The starting design was a nanobody set against a largely helical face of the phosphotransferase system mannose-type IIA component from Negativicutes.

Target sequence: MIGIVITGHGQFATGLSSAVEMIAGKSINVAAVDFGLECSTDELSRQLKQAVNSFENCDKVLFLTDLLGGSPFRCSVLAGSEIAESKVIAGTNLAMALEVVLSRECDNLEQLMEMAITAGKNGVQSYAYVGKCKKHTSTGI

Starting nanobody: QVQLVESGGGLVQVGGSLRLSCVVSGSISDYNITGWYRQAPGKRREMVADIGILGDLYYAGSVKGRFTISRDNAKKTSYLQMNNVKPEDTGVYYCRLRSKDSYWGQGTQVTVSS

Modelled complex:
Amino acid sequence: MIGIVITGHGQFATGLSSAVEMIAGKSINVAAVDFGLECSTDELSRQLKQAVNSFENCDKVLFLTDLLGGSPFRCSVLAGSEIAESKVIAGTNLAMALEVVLSRECDNLEQLMEMAITAGKNGVQSYAYVGKCKKHTSTGI
Amino acid sequence: QVQLVESGGGLVQVGGSLRLSCVVSGSISDYNITGWYRQAPGKRREMVADIGILGDLYYAGSVKGRFTISRDNAKKTSYLQMNNVKPEDTGVYYCRLRSKDSYWGQGTQVTVSS
Repeated sequence: MIGIVITGHGQFATGLSSAVEMIAGKSINVAAVDFGLECSTDELSRQLKQAVNSFENCDKVLFLTDLLGGSPFRCSVLAGSEIAESKVIAGTNLAMALEVVLSRECDNLEQLMEMAITAGKNGVQSYAYVGKCKKHTSTGI
Repeated sequence: QVQLVESGGGLVQVGGSLRLSCVVSGSISDYNITGWYRQAPGKRREMVADIGILGDLYYAGSVKGRFTISRDNAKKTSYLQMNNVKPEDTGVYYCRLRSKDSYWGQGTQVTVSS
């Protein structure tokens, strides 16, 4: 089974996890680890290892982190180095986290990471206005 | 109560084509993943194709370029178009829907003969 660790600055992890639980329901082997203002990187690393060790029947772990190169990302890479099969993603948003939690039954970590990155990127969109004013075209008269 | 019913399985020759259908009945959350898994004898069930929560299409490497997943939301039906089939495509094909709960069809047998 694939365990999911969400980690990031402040309440990024617990905040994101609360939205995931609202939409996808509660799930086992999903952990949220916040990197709070008074949390050292050593304490973050300890909490990440503790989260991984709490998982039941997981031989694979996917870490979802906020900023690329930040302490949550770097500490997750280190924690993952002690696991036979792990991946770390930065730039996590709600679409990514939802896709991961709903799709992890595929039990293929490489596939799940591809799905996560695709959903994360495609979940970032802006409004594209394609409207017309009454002065613009003959069909708009 | 959500129920999934697959159809379209059967015998197909190597290089041939087959189309599987999955009809969903019952109430479905707006946020779901719909897809197809398969299981060969003595092997674990593996993902074949999925439609993600935003409509993105995903394929296992072994079927990419040969299989196409699609969905008709009005008919509550998903489809797996299997083209250029190979012996390793033989197995029981299950449709799956995942929301807060995971739902599976009963499976439909696909057998690829040479």

Residues are numbered sequentially along each chain, without an antibody scheme. The binder's CDR2 lay across target E99, M115, T118 and N122, its CDR3 reached target L102 and E105, and its framework met target C106 and D107. Every structure and every effect on binding described here was predicted by computer, not measured.

The first candidate changed R to L at position 96 and S to R at position 102, and computed binding held level. Binder R96 in CDR3 gave up its salt bridge to target E105, but the new R102 formed one, which may have compensated. Neither substitution was kept.

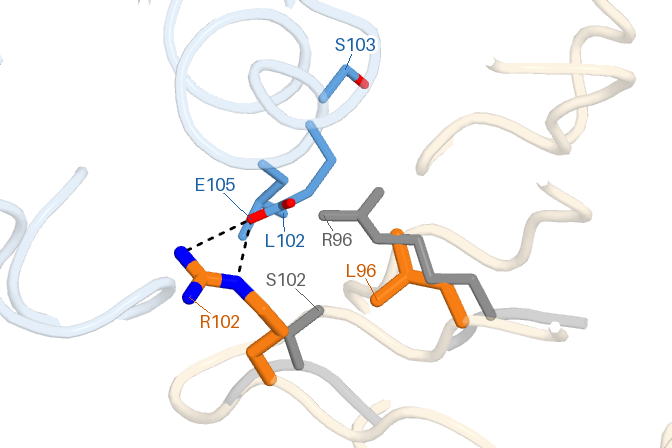
R to L at 96 and S to R at 102, with old side chains gray, new ones orange, and target L102, S103 and E105 blue. The close-ups each come from a single predicted structure, whose polar contacts are dashed; a bond that most other predictions lack is treated as absent in the text.

With Y to N at position 59, computed binding stayed about the same. This CDR2 residue had only grazed target Q111 and now hydrogen-bonded to it through the backbone, while binder S102 lost its bond to target E105. The starting design remained the current lead.

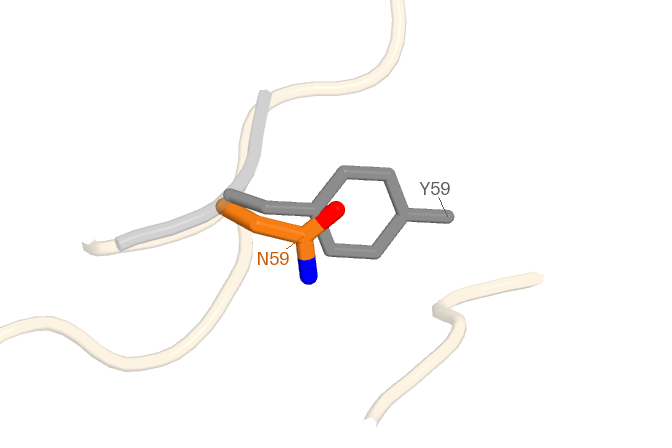
Y to N at 59, with no target residue near enough to draw.

Combining I to S at position 53 with R to E at position 96 sent computed binding down. Serine added a hydrogen bond to target E99 but lost the isoleucine's packing against target L98. Glutamate replaced the salt bridge to target E105 with a like charge that hardly reached it. Either loss could have been responsible.

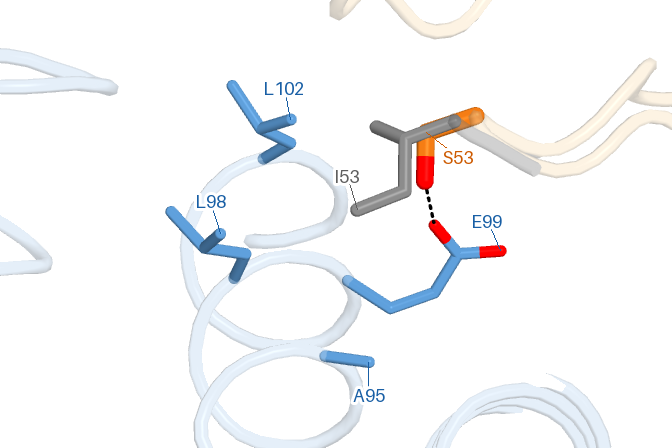
I to S at 53, beside target A95, L98, E99 and L102.

Computed binding fell sharply with L to Q at position 54 and Y to I at position 58. Binder L54 had made only glancing contacts, whereas Y58 had packed against target E99, M115 and T118 and hydrogen-bonded to the first two. The candidate could not be placed reliably on the target, and the two effects could not be separated.

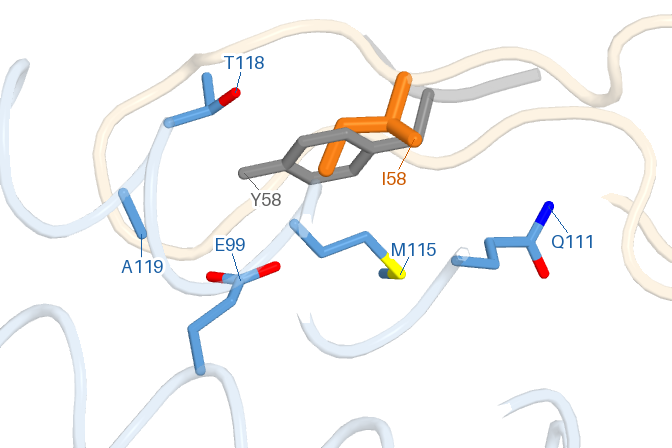
Y to I at 58, with target E99, Q111, M115, T118 and A119.

The next candidate carried only Y to D at position 58, and computed binding went down steeply. Again no trustworthy pose emerged. Aspartate probably could not replace the ring's broad packing, and its charge would be poorly suited to the neighborhood of target E99.

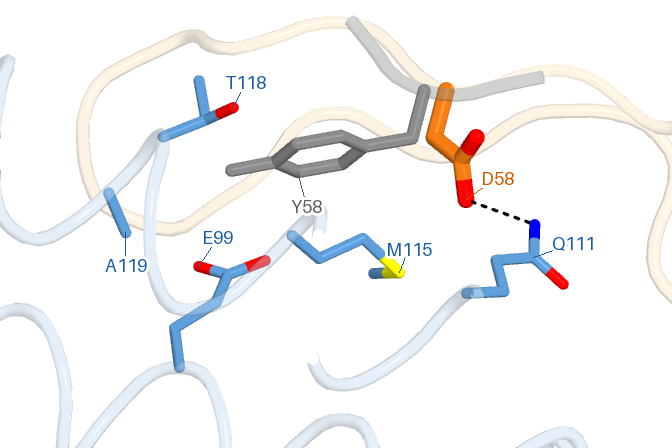
Y to D at 58, with target E99, Q111, M115, T118 and A119.

Two CDR3 substitutions, R to N at position 98 and S to G at position 99, raised computed binding. The arginine had rested against target L102, and the shorter asparagine hydrogen-bonded to that residue's backbone, a role binder R96 gave up. Glycine, like serine, only brushed the target. The pair shared the credit, and this candidate became the current lead.

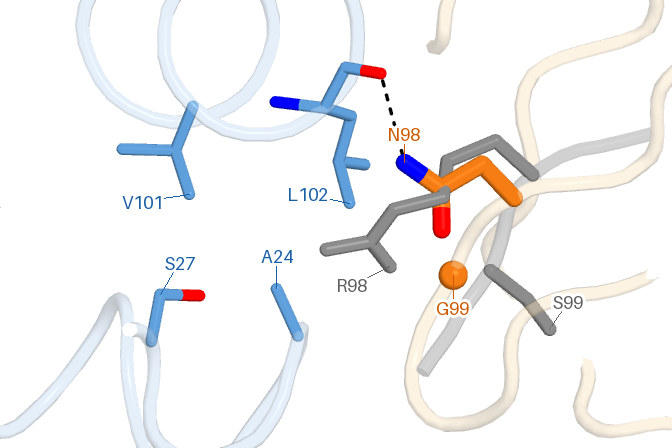
R to N at 98 and S to G at 99, near target A24, S27, V101 and L102.

D to P at position 30 left computed binding essentially unchanged. Neither side chain at this CDR1 position held a lasting contact with the target, and the proline was not carried forward.

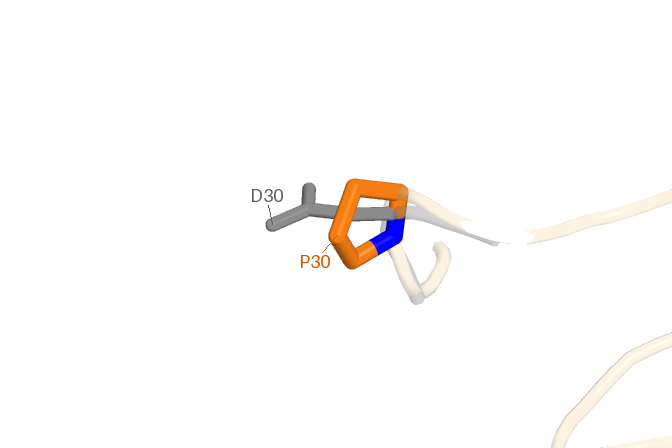
D to P at 30, with no target residue in drawing range.

When a candidate changed G to W at position 99, computed binding went down. Tryptophan packed against target I23 and L102, but binder Y31 lost its contact with target I23, and binder R96 its salt bridge to target E105. The large ring seems to have disturbed its neighbors, so glycine stayed.

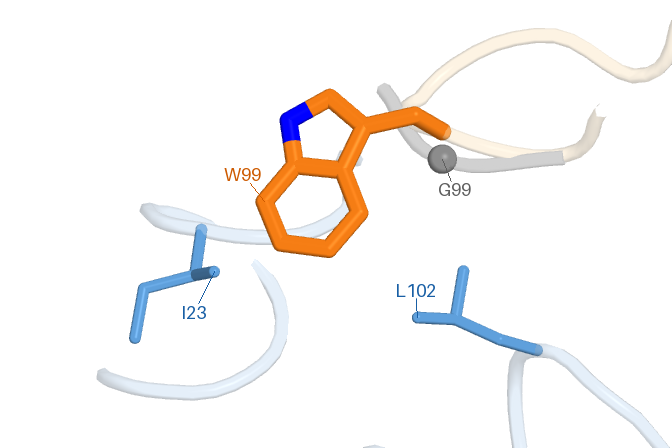
G to W at 99, beside target I23 and L102.

Computed binding went up with G to L at position 52 in CDR2. Glycine had scarcely reached target E99, while leucine packed against target E99, M115 and T118, plausibly filling an empty space with nonpolar surface. Binder Y58 traded its contact with target T118 for packing on target Q111 and a hydrogen bond to target E114. This became the current lead.

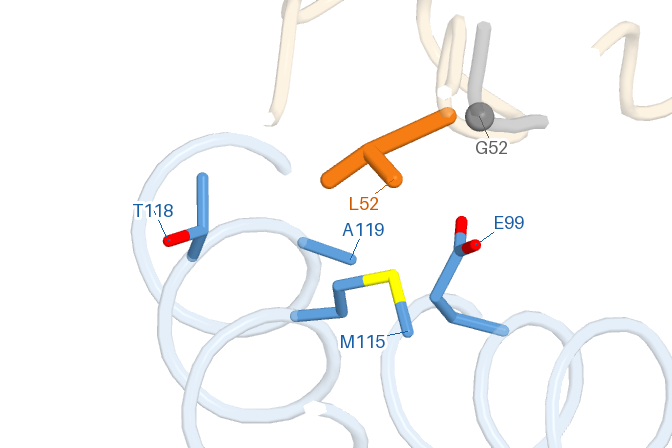
G to L at 52, among target E99, M115, T118 and A119.

I to R at position 33, together with L to Y at position 54, drove computed binding far down. In CDR1, arginine kept the contact with target L102 but lost target S103. Tyrosine extended the leucine's packing from target A95 to N122 and G123. Meanwhile, binder N98 and K100 lost their hydrogen bonds to the target backbone. The added bulk may have unsettled CDR3, though neither substitution was tested alone.

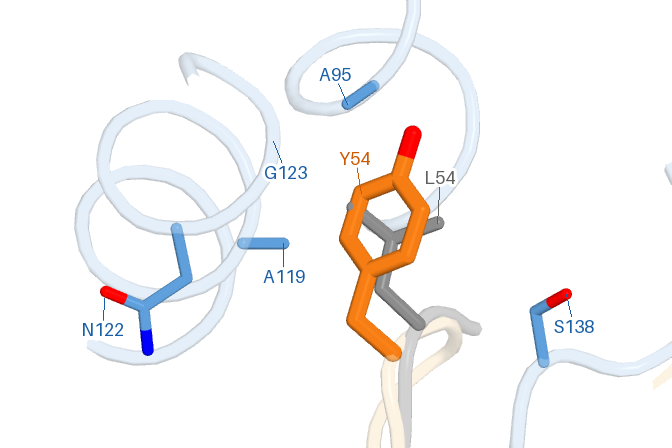
L to Y at 54, near target A95, A119, N122 and G123.

Changing D to E at position 50 brought computed binding up. Both acids at this CDR2 position hydrogen-bonded to target S103 and sat near the like charge of target E99. Glutamate also packed against target M115, so its extra methylene probably supplied useful reach. The substitution joined the current lead.

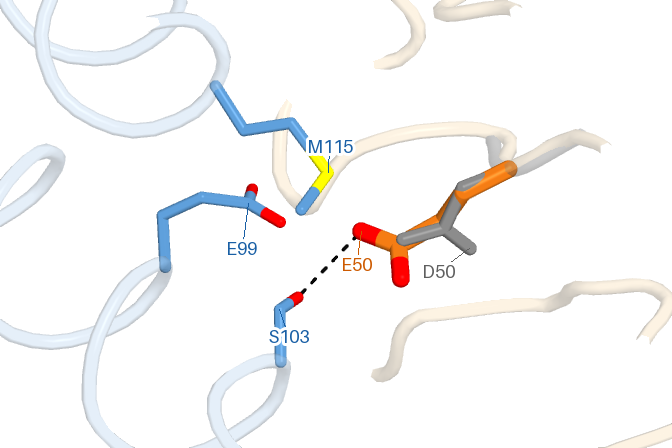
D to E at 50, with target E99, S103 and M115.

For F in place of L at position 52, computed binding dropped heavily. Phenylalanine kept the leucine's partners and added target A119, but binder I53 stopped packing on target E99, and framework Y37 lost its hydrogen bond to target C106. The rigid ring was probably too bulky for the space, and leucine stayed.

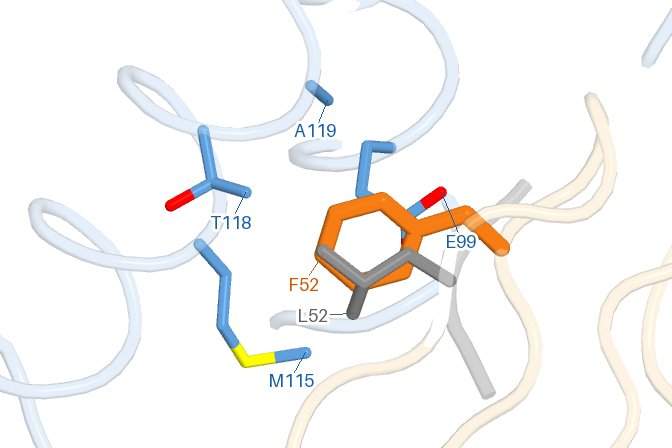
L to F at 52, among target E99, M115, T118 and A119.

D to E at position 56 made no clear difference to computed binding. Both CDR2 side chains packed against target T118 and N122 and hydrogen-bonded to the latter. The extra length bought no new contact, and aspartate was retained.

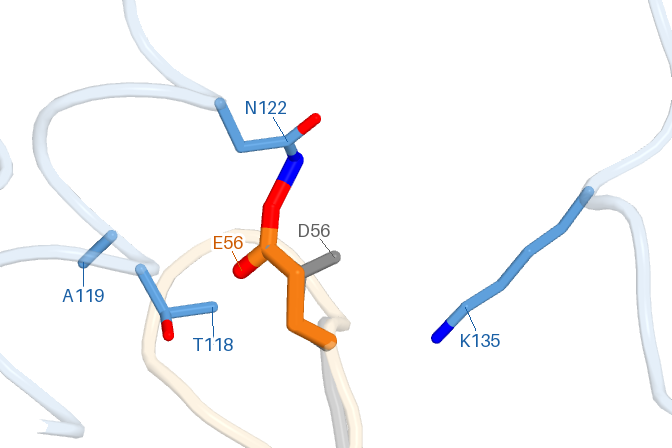
D to E at 56, near target T118, A119, N122 and K135.

A candidate with N back to R at position 98 saw computed binding go far down. Arginine still lay against target L102, but the hydrogen bond to its backbone passed back to binder R96. With G99 unchanged, this isolated the value of asparagine, whose short amide apparently fitted the site better. It was kept.

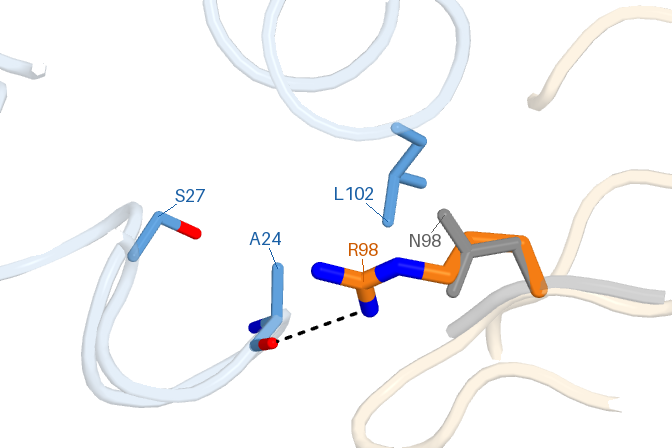
N to R at 98, near target A24, S27 and L102.

Computed binding hardly moved with D to T at position 30. Aspartate had just skimmed target G140 and I141, and threonine made no stable contact, consistent with a peripheral position. The current lead stood.

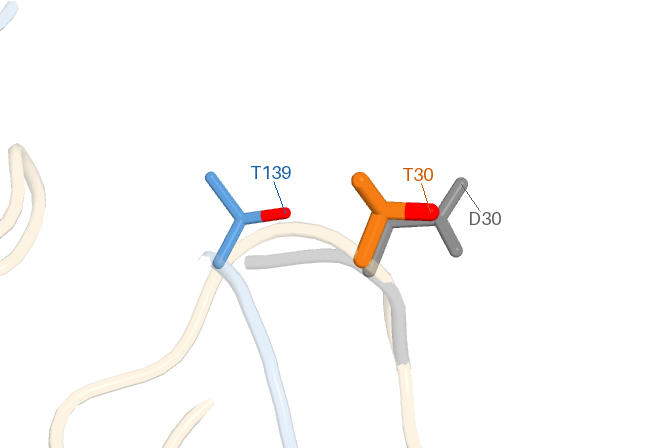
D to T at 30, with target T139.

L to H at position 52 lowered computed binding greatly. Histidine hydrogen-bonded to target E99 but lost the packing on target T118. The pose moved, and binder Y37 came away from target E105 and C106. As with phenylalanine, a flat ring seemed a poor fit where branched leucine had sat.

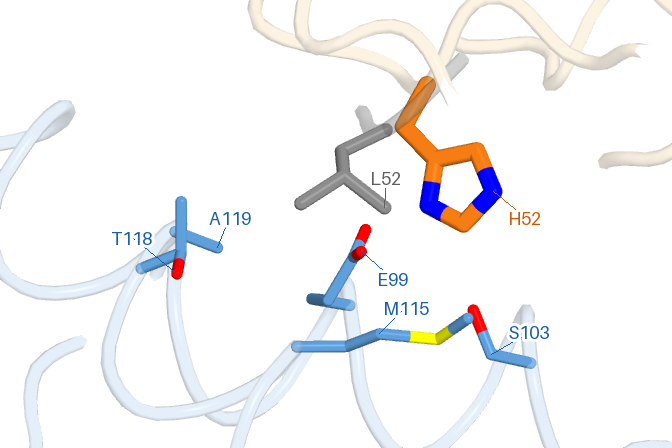
L to H at 52, with target E99, S103, M115, T118 and A119.

After Y to R at position 58, computed binding went down by a wide margin. Arginine hydrogen-bonded to target Q111 and still touched target M115, but lost the tyrosine's packing and hydrogen bond at target E114, despite their opposite charges. The binder shifted, and its Y37 lost contact with target E105 and C106. Since aspartate had also fared badly, the phenol ring probably mattered more than either charge.

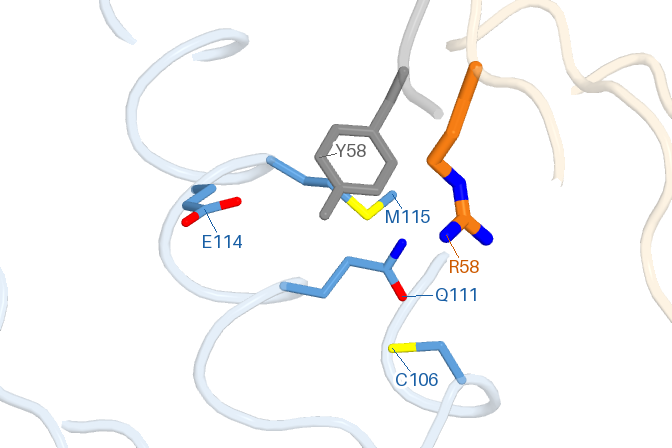
Y to R at 58, with target C106, Q111, E114 and M115.

The best design overall carried four substitutions: D to E at position 50, G to L at 52, R to N at 98 and S to G at 99. Its computed binding was far above that of the start, and its interface was predicted with confidence.

Final nanobody: QVQLVESGGGLVQVGGSLRLSCVVSGSISDYNITGWYRQAPGKRREMVAEILILGDLYYAGSVKGRFTISRDNAKKTSYLQMNNVKPEDTGVYYCRLNGKDSYWGQGTQVTVSS

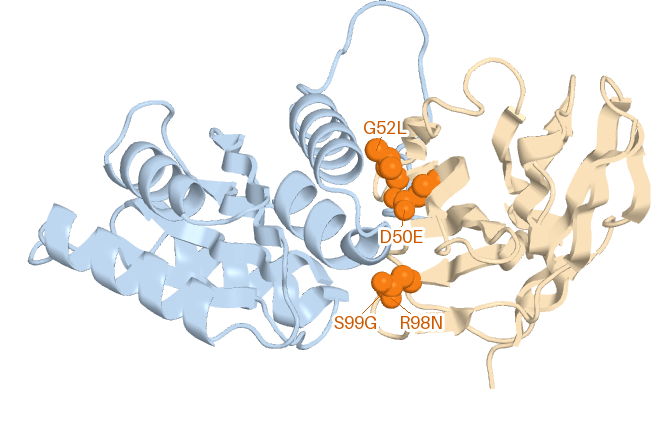
The final complex, with the target pale blue, the binder pale orange and the side chains that differ from the start as orange spheres.

For this target, the predictions favored a closely fitted CDR2 around target M115: a branched nonpolar leucine at binder position 52, tyrosine at 58 reaching target Q111 and E114, and glutamate at 50 spanning target S103 and M115. Either acid at binder 56 served target N122. In CDR3, they favored asparagine at 98 for the backbone of target L102, a small residue at 99 and, less certainly, a positive charge near target E105. Binder position 30 tolerated both replacements tried.

The predictions argued against rings at binder 52, charged replacements for tyrosine at 58, arginine at 98 and tryptophan at 99. Several of the largest computed losses coincided with framework Y37 losing its hold on target C106, so a new local contact was best judged by whether the rest of the interface stayed in place.